Engineer: The target is an acyl-CoA thioesterase from Halobacteria, possibly a single domain of it: MDHPDLHYESAVEVRYSDLDTFGHVNNAVYATLCEEARVDYFRDVFDLGVHDISFVVARMELDYRKAIPDVGDVTIAVGITGFGRTSFTMGYELRYGDDVVATAETVQVAVDEAGEPIEVPTEWRDQVAAARTRADDA

The starting minibinder, 70 residues long, is: PPGGFRVTVERFYEDPGDPHPTVRVIVEPLPGVPPEDVEEAMKEALREYPEEVDLFIPLPRDVEVRPRLQ

Predicted complex (target, then binder):
Amino acid sequence: MDHPDLHYESAVEVRYSDLDTFGHVNNAVYATLCEEARVDYFRDVFDLGVHDISFVVARMELDYRKAIPDVGDVTIAVGITGFGRTSFTMGYELRYGDDVVATAETVQVAVDEAGEPIEVPTEWRDQVAAARTRADDA
Amino acid sequence: PPGGFRVTVERFYEDPGDPHPTVRVIVEPLPGVPPEDVEEAMKEALREYPEEVDLFIPLPRDVEVRPRLQ
């Protein structure tokens, strides 16, 4: 995929329990793979654990392009592609071997403990820019 | 399941003070894909996404689903 904003890469293993009766990965698993990649991104780019920030997923688009035909690693290129005041957009490209099997986009809204929208941490813009620069220099 | 389709899930609050969001799920063929080629796959994906949405967002089980096959 030619999406330069997707500079971070995660690998998530698909197991036998993820396969349907026809031997293909269940459609529901694709969204789970995106979530796993997002968690890895937050950990590695922001140094944040799953409980260190609250957000709700306001929108998800998932394009199913090819079935994942077996167990093994799915490689997910992921990154933040845009910022609003209280929201941020992430893009995803899922590969199995050389095949792009899916692409996705999510919009997250940062929230407080009461579920009210709050501003995205201001330092995130610089952290994302730094992560992108490191990927470009590698 | 064969590829060639998109699923969109949107979560939004229509009424102030209502803690239960409305969840909209749209399933449609990707551009250039005949709907008949992906109809069965889209139906199967639709059956899975209300439960998948519940896993990511604690939402009411009464989710409106609007397939977009045109």
């Amino acid at each position: 995929m030619d999406h330069p904003d997707l500079h971070y890469e995660s690998a998530v293993e698909v197991r036998y329990s993820d396969l349907d009766t026809f031997g293909h990965v269940n459609n529901a698993v694709y969204a789970t793979l995106c979530e796993e990649a997002r968690v890895d991104y937050f950990r590695d780019v922001f140094d944040l654990g799953v409980h260190d920030i609250s957000f709700v997923v306001a929108r998800m688009e998932l394009d199913y392009r090819k079935a994942i035909p077996d167990v093994g690693d799915v490689t997910i290129a992921v990154g933040i592609t845009g910022f609003g005041r209280t929201s941020f957009t992430m893009g995803y490209e899922l590969r199995y071997g050389d095949d792009v099997v899916a692409t996705a986009e999510t919009v997250q809204v940062a929230v407080d403990e009461a579920g009210e929208p709050i501003e995205v941490p201001t330092e995130w813009r610089d952290q994302v820019a730094a992560a992108r620069t490191r990927a470009d220099d590698a | 399941p064969p590829g060639g389709f998109r699923v969109t899930v949107e979560r939004f609050y229509e009424d102030p003070g209502d803690p239960h969001p409305t969840v909209r799920v749209i399933v449609e063929p990707l551009p250039g894909v005949p709907p008949e080629d992906v109809e069965e796959a889209m139906k199967e994906a639709l059956r899975e996404y209300p439960e998948e949405v519940d896993l990511f967002i604690p939402l009411p089980r009464d989710v409106e689903v609007r397939p977009r096959l045109q």

Analyst: Every structure and binding outcome here comes from modelling rather than measurement.

Engineer: Binder F5, in the first strand, lies against target Y64 and shares a backbone hydrogen bond with it. Could F5->W boost binding?

Analyst: No, it is predicted to reduce binding sharply. The design has no reliable pose, so there are no new contacts to read. The larger indole may not fit where the strand meets the target.

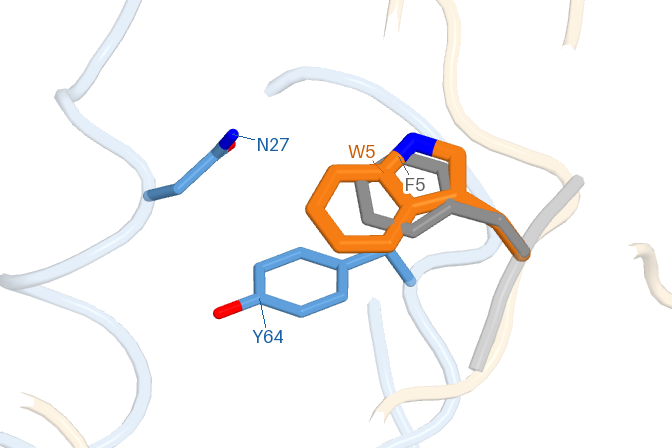
Binder F5->W beside target N27 and Y64, with the old side chain gray, the new one orange and target residues blue. Here and below, any dashes link polar atoms that lie close in one sampled model; the discussion ignores those that don't recur across predictions.

Engineer: E48, in the binder's first helix, hydrogen-bonds to the backbone of target A28. What's the likely effect of E48->R?

Analyst: No real change is predicted, so the starting design remains the parent. Arginine gives up that bond and only grazes target N26, which suggests the glutamate contributes little in this setting.

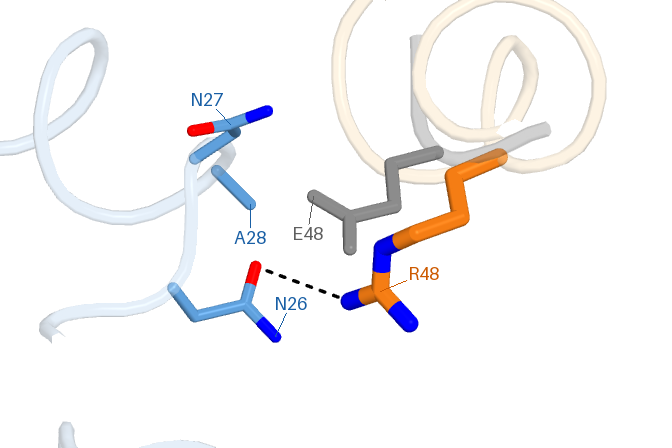
Binder E48->R with target N26, N27 and A28.

Engineer: A turn along that helix, binder E52 rests against target A28. Would E52->V be preferred over the parent?

Analyst: No, neither is predicted to bind better, and the parent stays. Valine also rests on target A28, so this contact probably needs some carbon surface more than a charge.

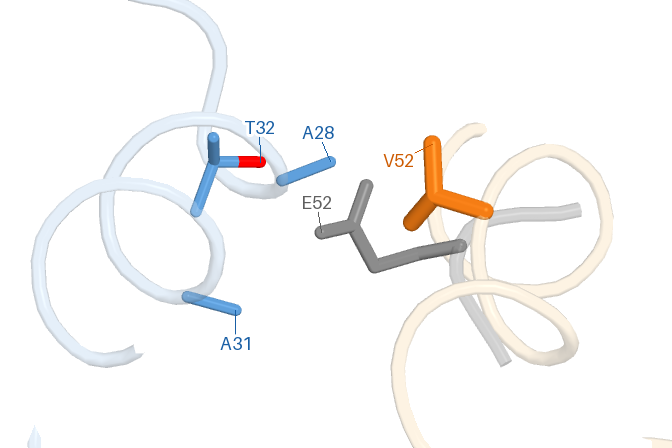
Binder E52->V with target A28, A31 and T32.

Engineer: Binder G4, in the first strand, makes a backbone hydrogen bond with target Y64. Would G4->L tighten or loosen the grip?

Analyst: Loosen it greatly, the prediction says, and the binder can no longer be placed with confidence. Glycine may be needed for its small size or for backbone angles that other residues resist.

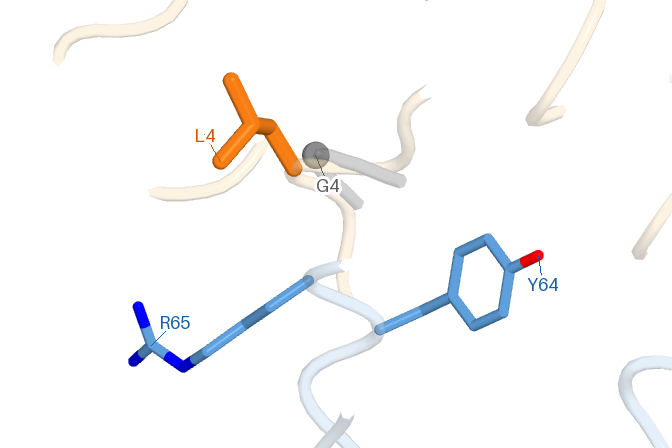
Binder G4->L with target Y64 and R65.

Engineer: In the preceding loop, binder G3 only brushes target Y64, R65 and K66. Does G3->A gain or lose affinity compared with the parent?

Analyst: It loses predicted affinity. Alanine settles against target R65 and K66, and binder T8 against target R59, but binder R11 stops packing against target A58. The added methyl may nudge the strand out of its best alignment.

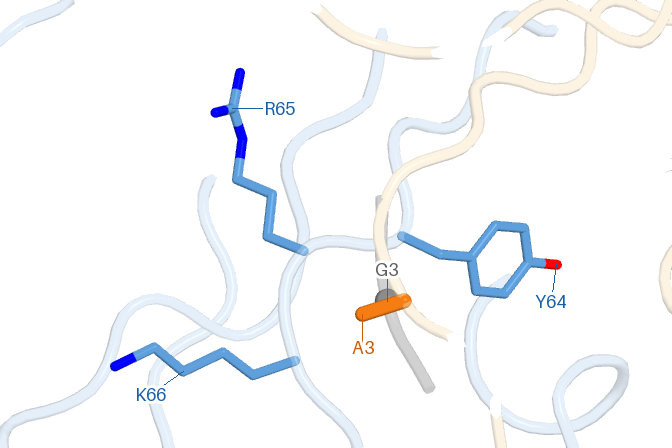
Binder G3->A with target Y64, R65 and K66.

Engineer: Binder R11, in the first strand, lies against target V56 and A58 and bonds backbone to backbone with the latter. How does R11->K rank against the parent?

Analyst: They look equivalent in the prediction, so arginine stays. Lysine loses the packing but keeps the backbone bond, which suggests that the main chain matters most here.

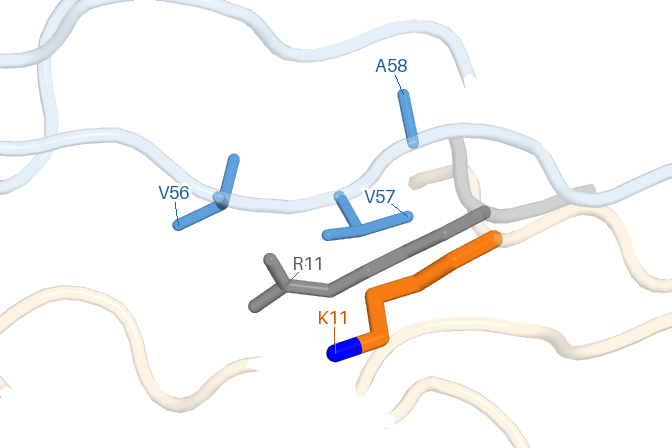
Binder R11->K with target V56, V57 and A58.

Engineer: L30, in a binder loop, leans on target D63. Could L30->I boost binding?

Analyst: No, it is expected to reduce binding. Isoleucine still meets target D63, and binder P1 picks up target N27, but binder Y49 loses its hydrogen bond to target Y64. Branching closer to the backbone may alter how the binder sits.

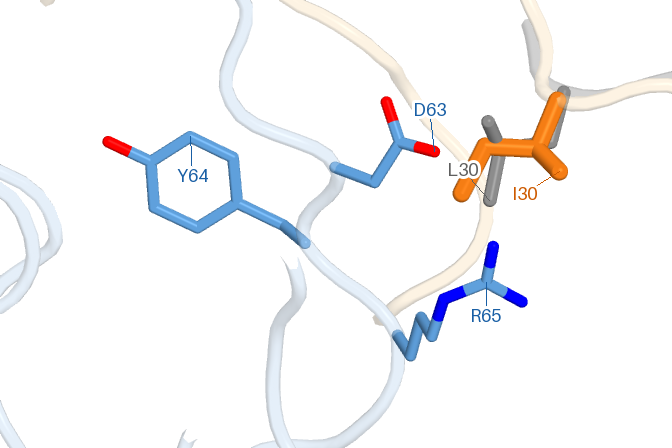
Binder L30->I with target D63, Y64 and R65.

Engineer: Back at binder E52, which contacts target A28, what's the likely effect of E52->N?

Analyst: A predicted loss in binding. Asparagine finds no lasting contact and the binder shifts. Its L30 gains target R65, while its R11 loses packing against target A58 and its Y49 loses the bond to target Y64. Since valine is tolerated, the trouble is probably a short polar side chain, less suited to packing and to a helix, rather than the missing charge.

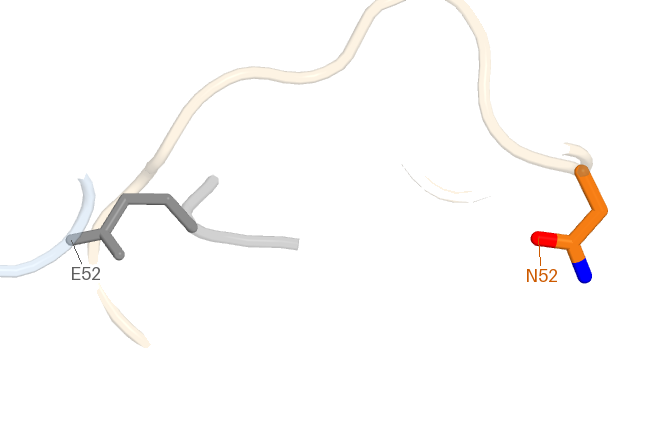
Binder E52->N, with the old binder laid onto the new pose.

Engineer: Binder Y49, in the first helix, touches target Y64 and hydrogen-bonds to it. Would Y49->W be preferred over the parent?

Analyst: Yes, it is predicted to bind better, and this design becomes the parent. Tryptophan keeps a hydrogen bond to target Y64 and packs against target N27, A28, A31 and M60, while binder E48 gains a hydrogen bond to target N27. The indole seems to fill a largely nonpolar space between the target's helix and strand while still offering a donor.

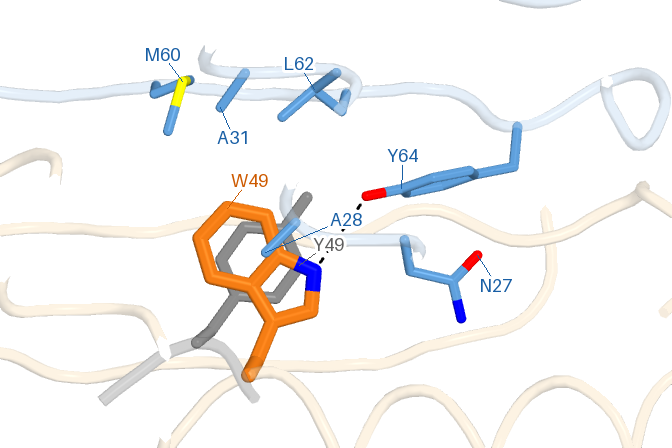
Binder Y49->W with target N27, A28, A31, M60, L62 and Y64.

Engineer: P2, in the binder's opening loop, has no consistent contact with the target. Would P2->F tighten or loosen the grip?

Analyst: Loosen it, as modelled, even though phenylalanine reaches target Y64, K66 and A67. The contacts don't explain the loss. Proline's rigidity may help shape the loop.

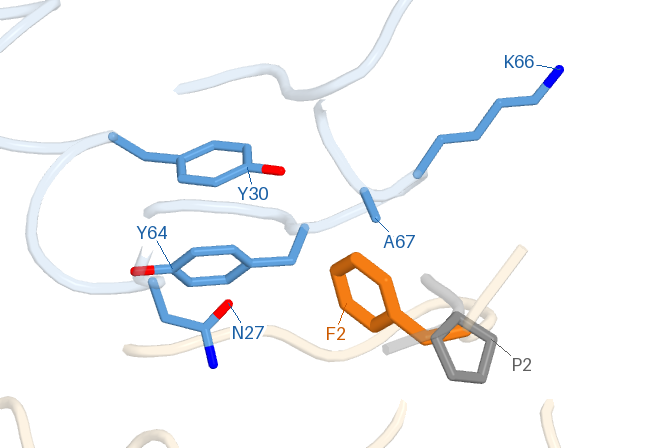
Binder P2->F with target N27, Y30, Y64, K66 and A67.

Engineer: Take binder L30 again, against target D63. Does L30->Y gain or lose affinity compared with the parent?

Analyst: It loses a great deal of predicted affinity, and no dependable pose emerges. A long, rigid aromatic side chain may be too much for the space leucine occupies.

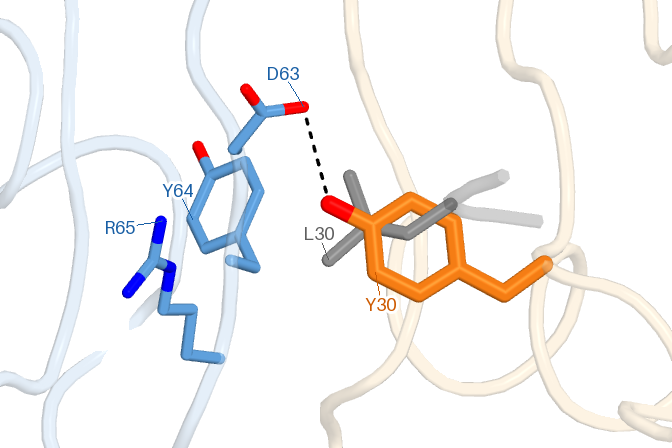
Binder L30->Y with target D63, Y64 and R65.

Engineer: Binder G3 still skims target Y64, R65 and K66. How does G3->A rank now that the parent carries W49?

Analyst: The parent is predicted to bind far more strongly. This time alanine makes no stable contact. Binder R11 loses target V56, binder W49 loses target A31, and binder E48 loses its bond to the backbone of target N27. Losses in both backgrounds suggest that the loop relies on glycine's conformational freedom.

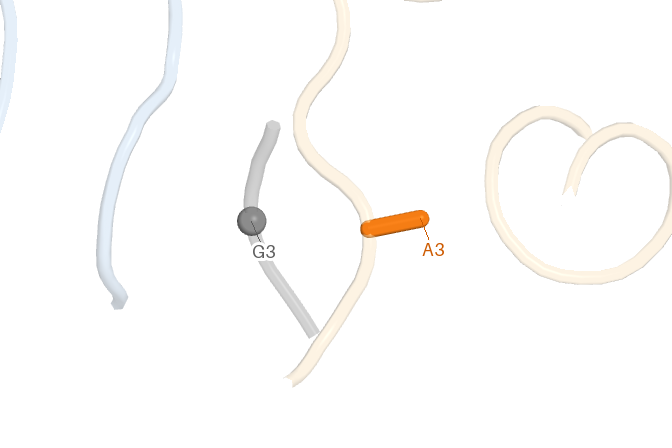
Binder G3->A, with the old binder superimposed on the new pose.

Engineer: Binder G4 has its backbone bond to target Y64. Could a polar replacement, G4->Q, boost binding?

Analyst: No, computed binding falls steeply, with no trustworthy pose. Glutamine and leucine differ in polarity yet fare alike, so having a side chain at all may be the problem.

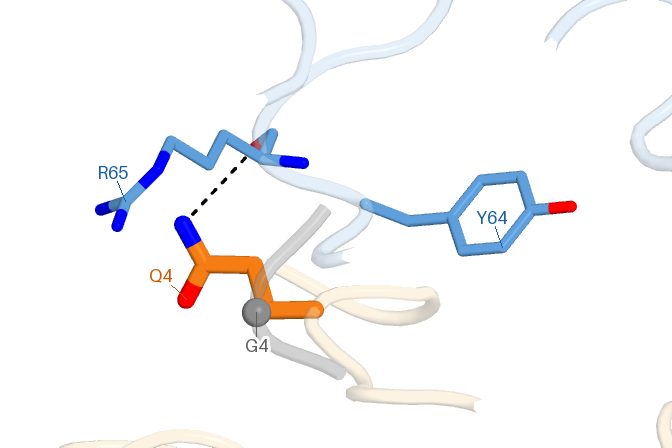
Binder G4->Q with target Y64 and R65.

Engineer: V9, in the binder's first strand, pairs with target M60 through the backbone. What's the likely effect of V9->I?

Analyst: A predicted gain in binding, so I9 joins W49 in the parent. Isoleucine keeps the backbone bond and adds packing against target M60. Elsewhere, binder I57 gains contact with target V57 and binder R11 loses target V56. The extra carbon probably reaches the methionine while preserving the beta-branched shape that strands favor.

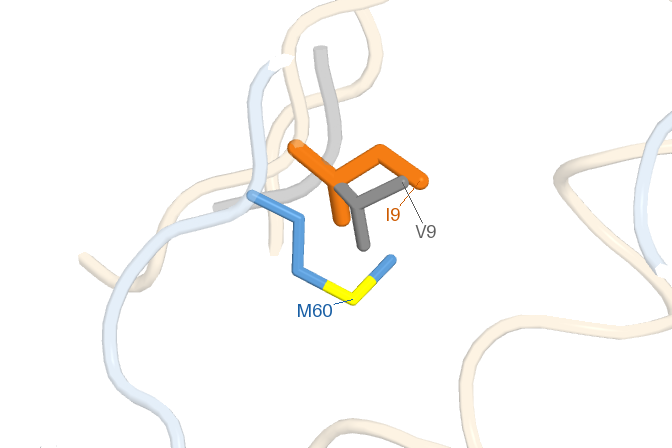
Binder V9->I with target M60.

Engineer: Binder F56, in the first helix, sits against target A31, T32 and M60. Would F56->R be preferred over the parent?

Analyst: No, the parent is expected to bind far better. Arginine holds no steady contact, and binder W49 loses target M60, although binder P1 gains a backbone bond with target A67. A charged group likely suits this mostly nonpolar patch much less than a phenyl ring does.

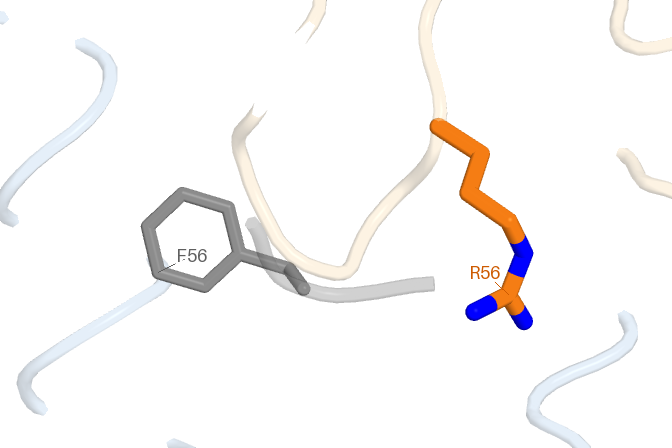
Binder F56->R, with the old binder overlaid on the new pose.

Engineer: In the loop just beyond, binder I57 contacts target V57. Would I57->V tighten or loosen the grip?

Analyst: Loosen it, by prediction. The binder's new valine has no lasting hold on the target, and its W49 loses contact with target L62. The shorter side chain probably cannot span the gap.

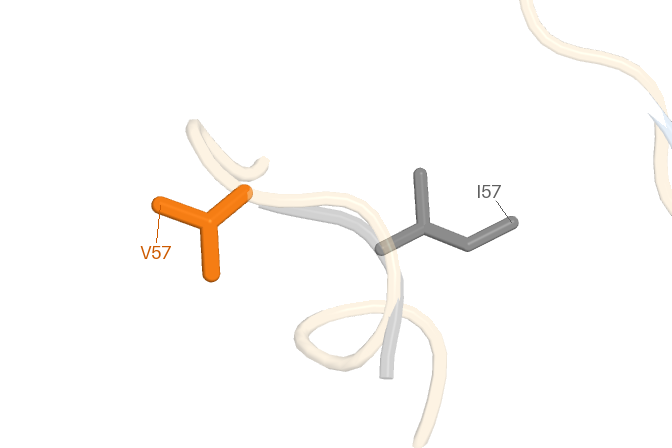
Binder I57->V, with the old binder laid onto the new pose.

Engineer: Binder T8, in the first strand, lightly touches target R59, M60 and E61. Does T8->V gain or lose affinity compared with the parent?

Analyst: Its predicted affinity drops heavily. Valine presses against target E61, and binder W49 loses target L62. The two side chains are similar in shape, so threonine's hydroxyl may suit these charged neighbors better than a methyl, though the contacts hardly explain so large a loss.

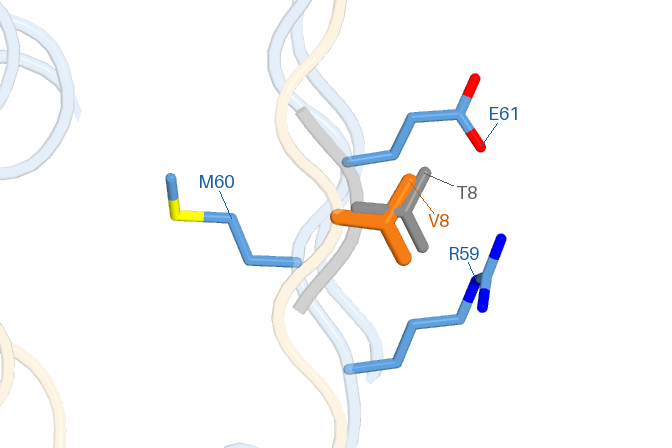
Binder T8->V with target R59, M60 and E61.

Engineer: Binder E44, in the first helix, grazes target N27, and in the starting design it lies near the like charge of target D20. How does E44->R rank against the parent?

Analyst: The parent binds more strongly in the prediction. Arginine does form a salt bridge with target D20, but binder W49 loses target L62. The new charge pair may be worth less than the packing it disturbs.

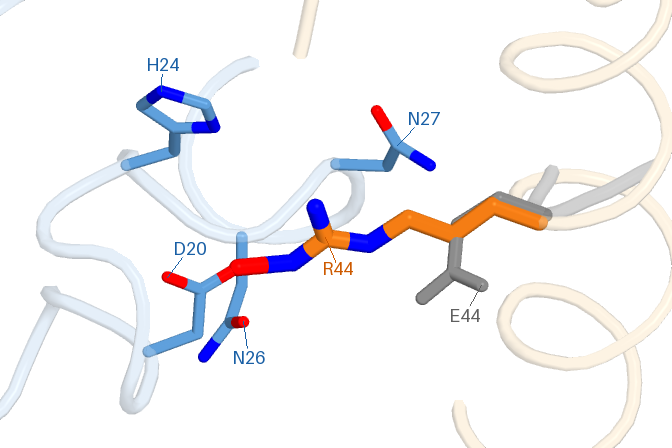
Binder E44->R with target D20, H24, N26 and N27.

Engineer: Binder L30 still rests on target D63. Could L30->W boost binding?

Analyst: No, it is predicted to reduce binding greatly. Tryptophan finds no stable contact and the binder moves. Its G4 loses the backbone bond to target Y64, its R6 the packing against target E61, and its E48 the hydrogen bond to target N27. Bulk could explain the tyrosine and tryptophan results, but the loss with isoleucine suggests that leucine's shape matters too.

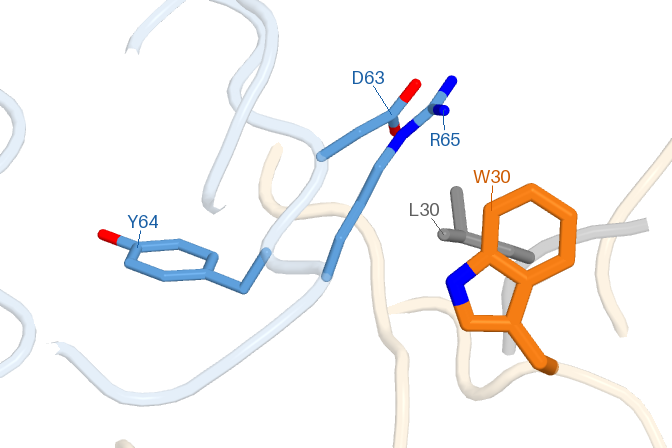
Binder L30->W with target D63, Y64 and R65.

Engineer: Which design is best overall?

Analyst: The one carrying Y49->W and V9->I, which is predicted to bind far better than the start and has a confidently modelled interface. Its sequence is: PPGGFRVTIERFYEDPGDPHPTVRVIVEPLPGVPPEDVEEAMKEALREWPEEVDLFIPLPRDVEVRPRLQ

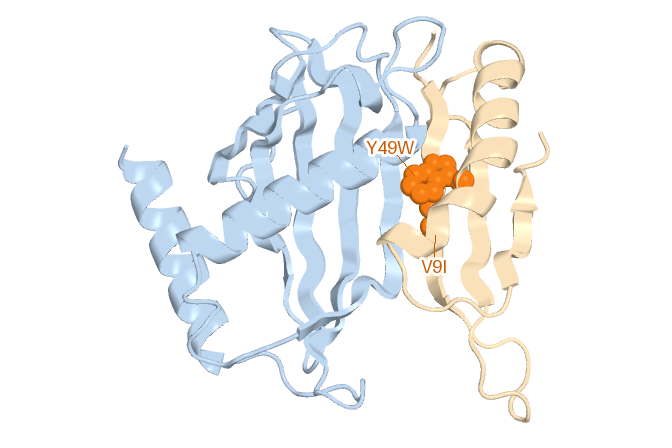
The whole final complex, with the target pale blue, the binder pale orange and the side chains that differ from the start as orange spheres.

Engineer: What does this target want from a binder?

Analyst: The predictions favor a strand paired with the target's own, with backbone bonds from binder G4 and F5 to target Y64, and from binder V7, I9 and R11 to target L62, M60 and A58 respectively. Along it they favor phenylalanine at 5, threonine at 8 and isoleucine at 9, while 11 accepts arginine or lysine. Binder R6 forms salt bridges with target E61 and D63, and binder E10 with target R59, though no replacement tests their worth.

They also favor close nonpolar packing beside that strand. Binder W49 spans the target's helix around A28 and its strand at M60 and L62, binder F56 covers target A31, T32 and M60, and binder I57 reaches target V57. On the binder's helix, position 48 tolerates arginine and 52 tolerates valine, at least in the starting design.

In the binder, the predictions argue against side chains on G3 or G4, bigger rings at P2 or F5, and isoleucine or aromatics in place of L30. They also disfavor valine at 8 or 57, asparagine at 52 and arginine at 44 or 56. A new contact, even a salt bridge, does not appear to pay when it comes with looser packing around binder W49.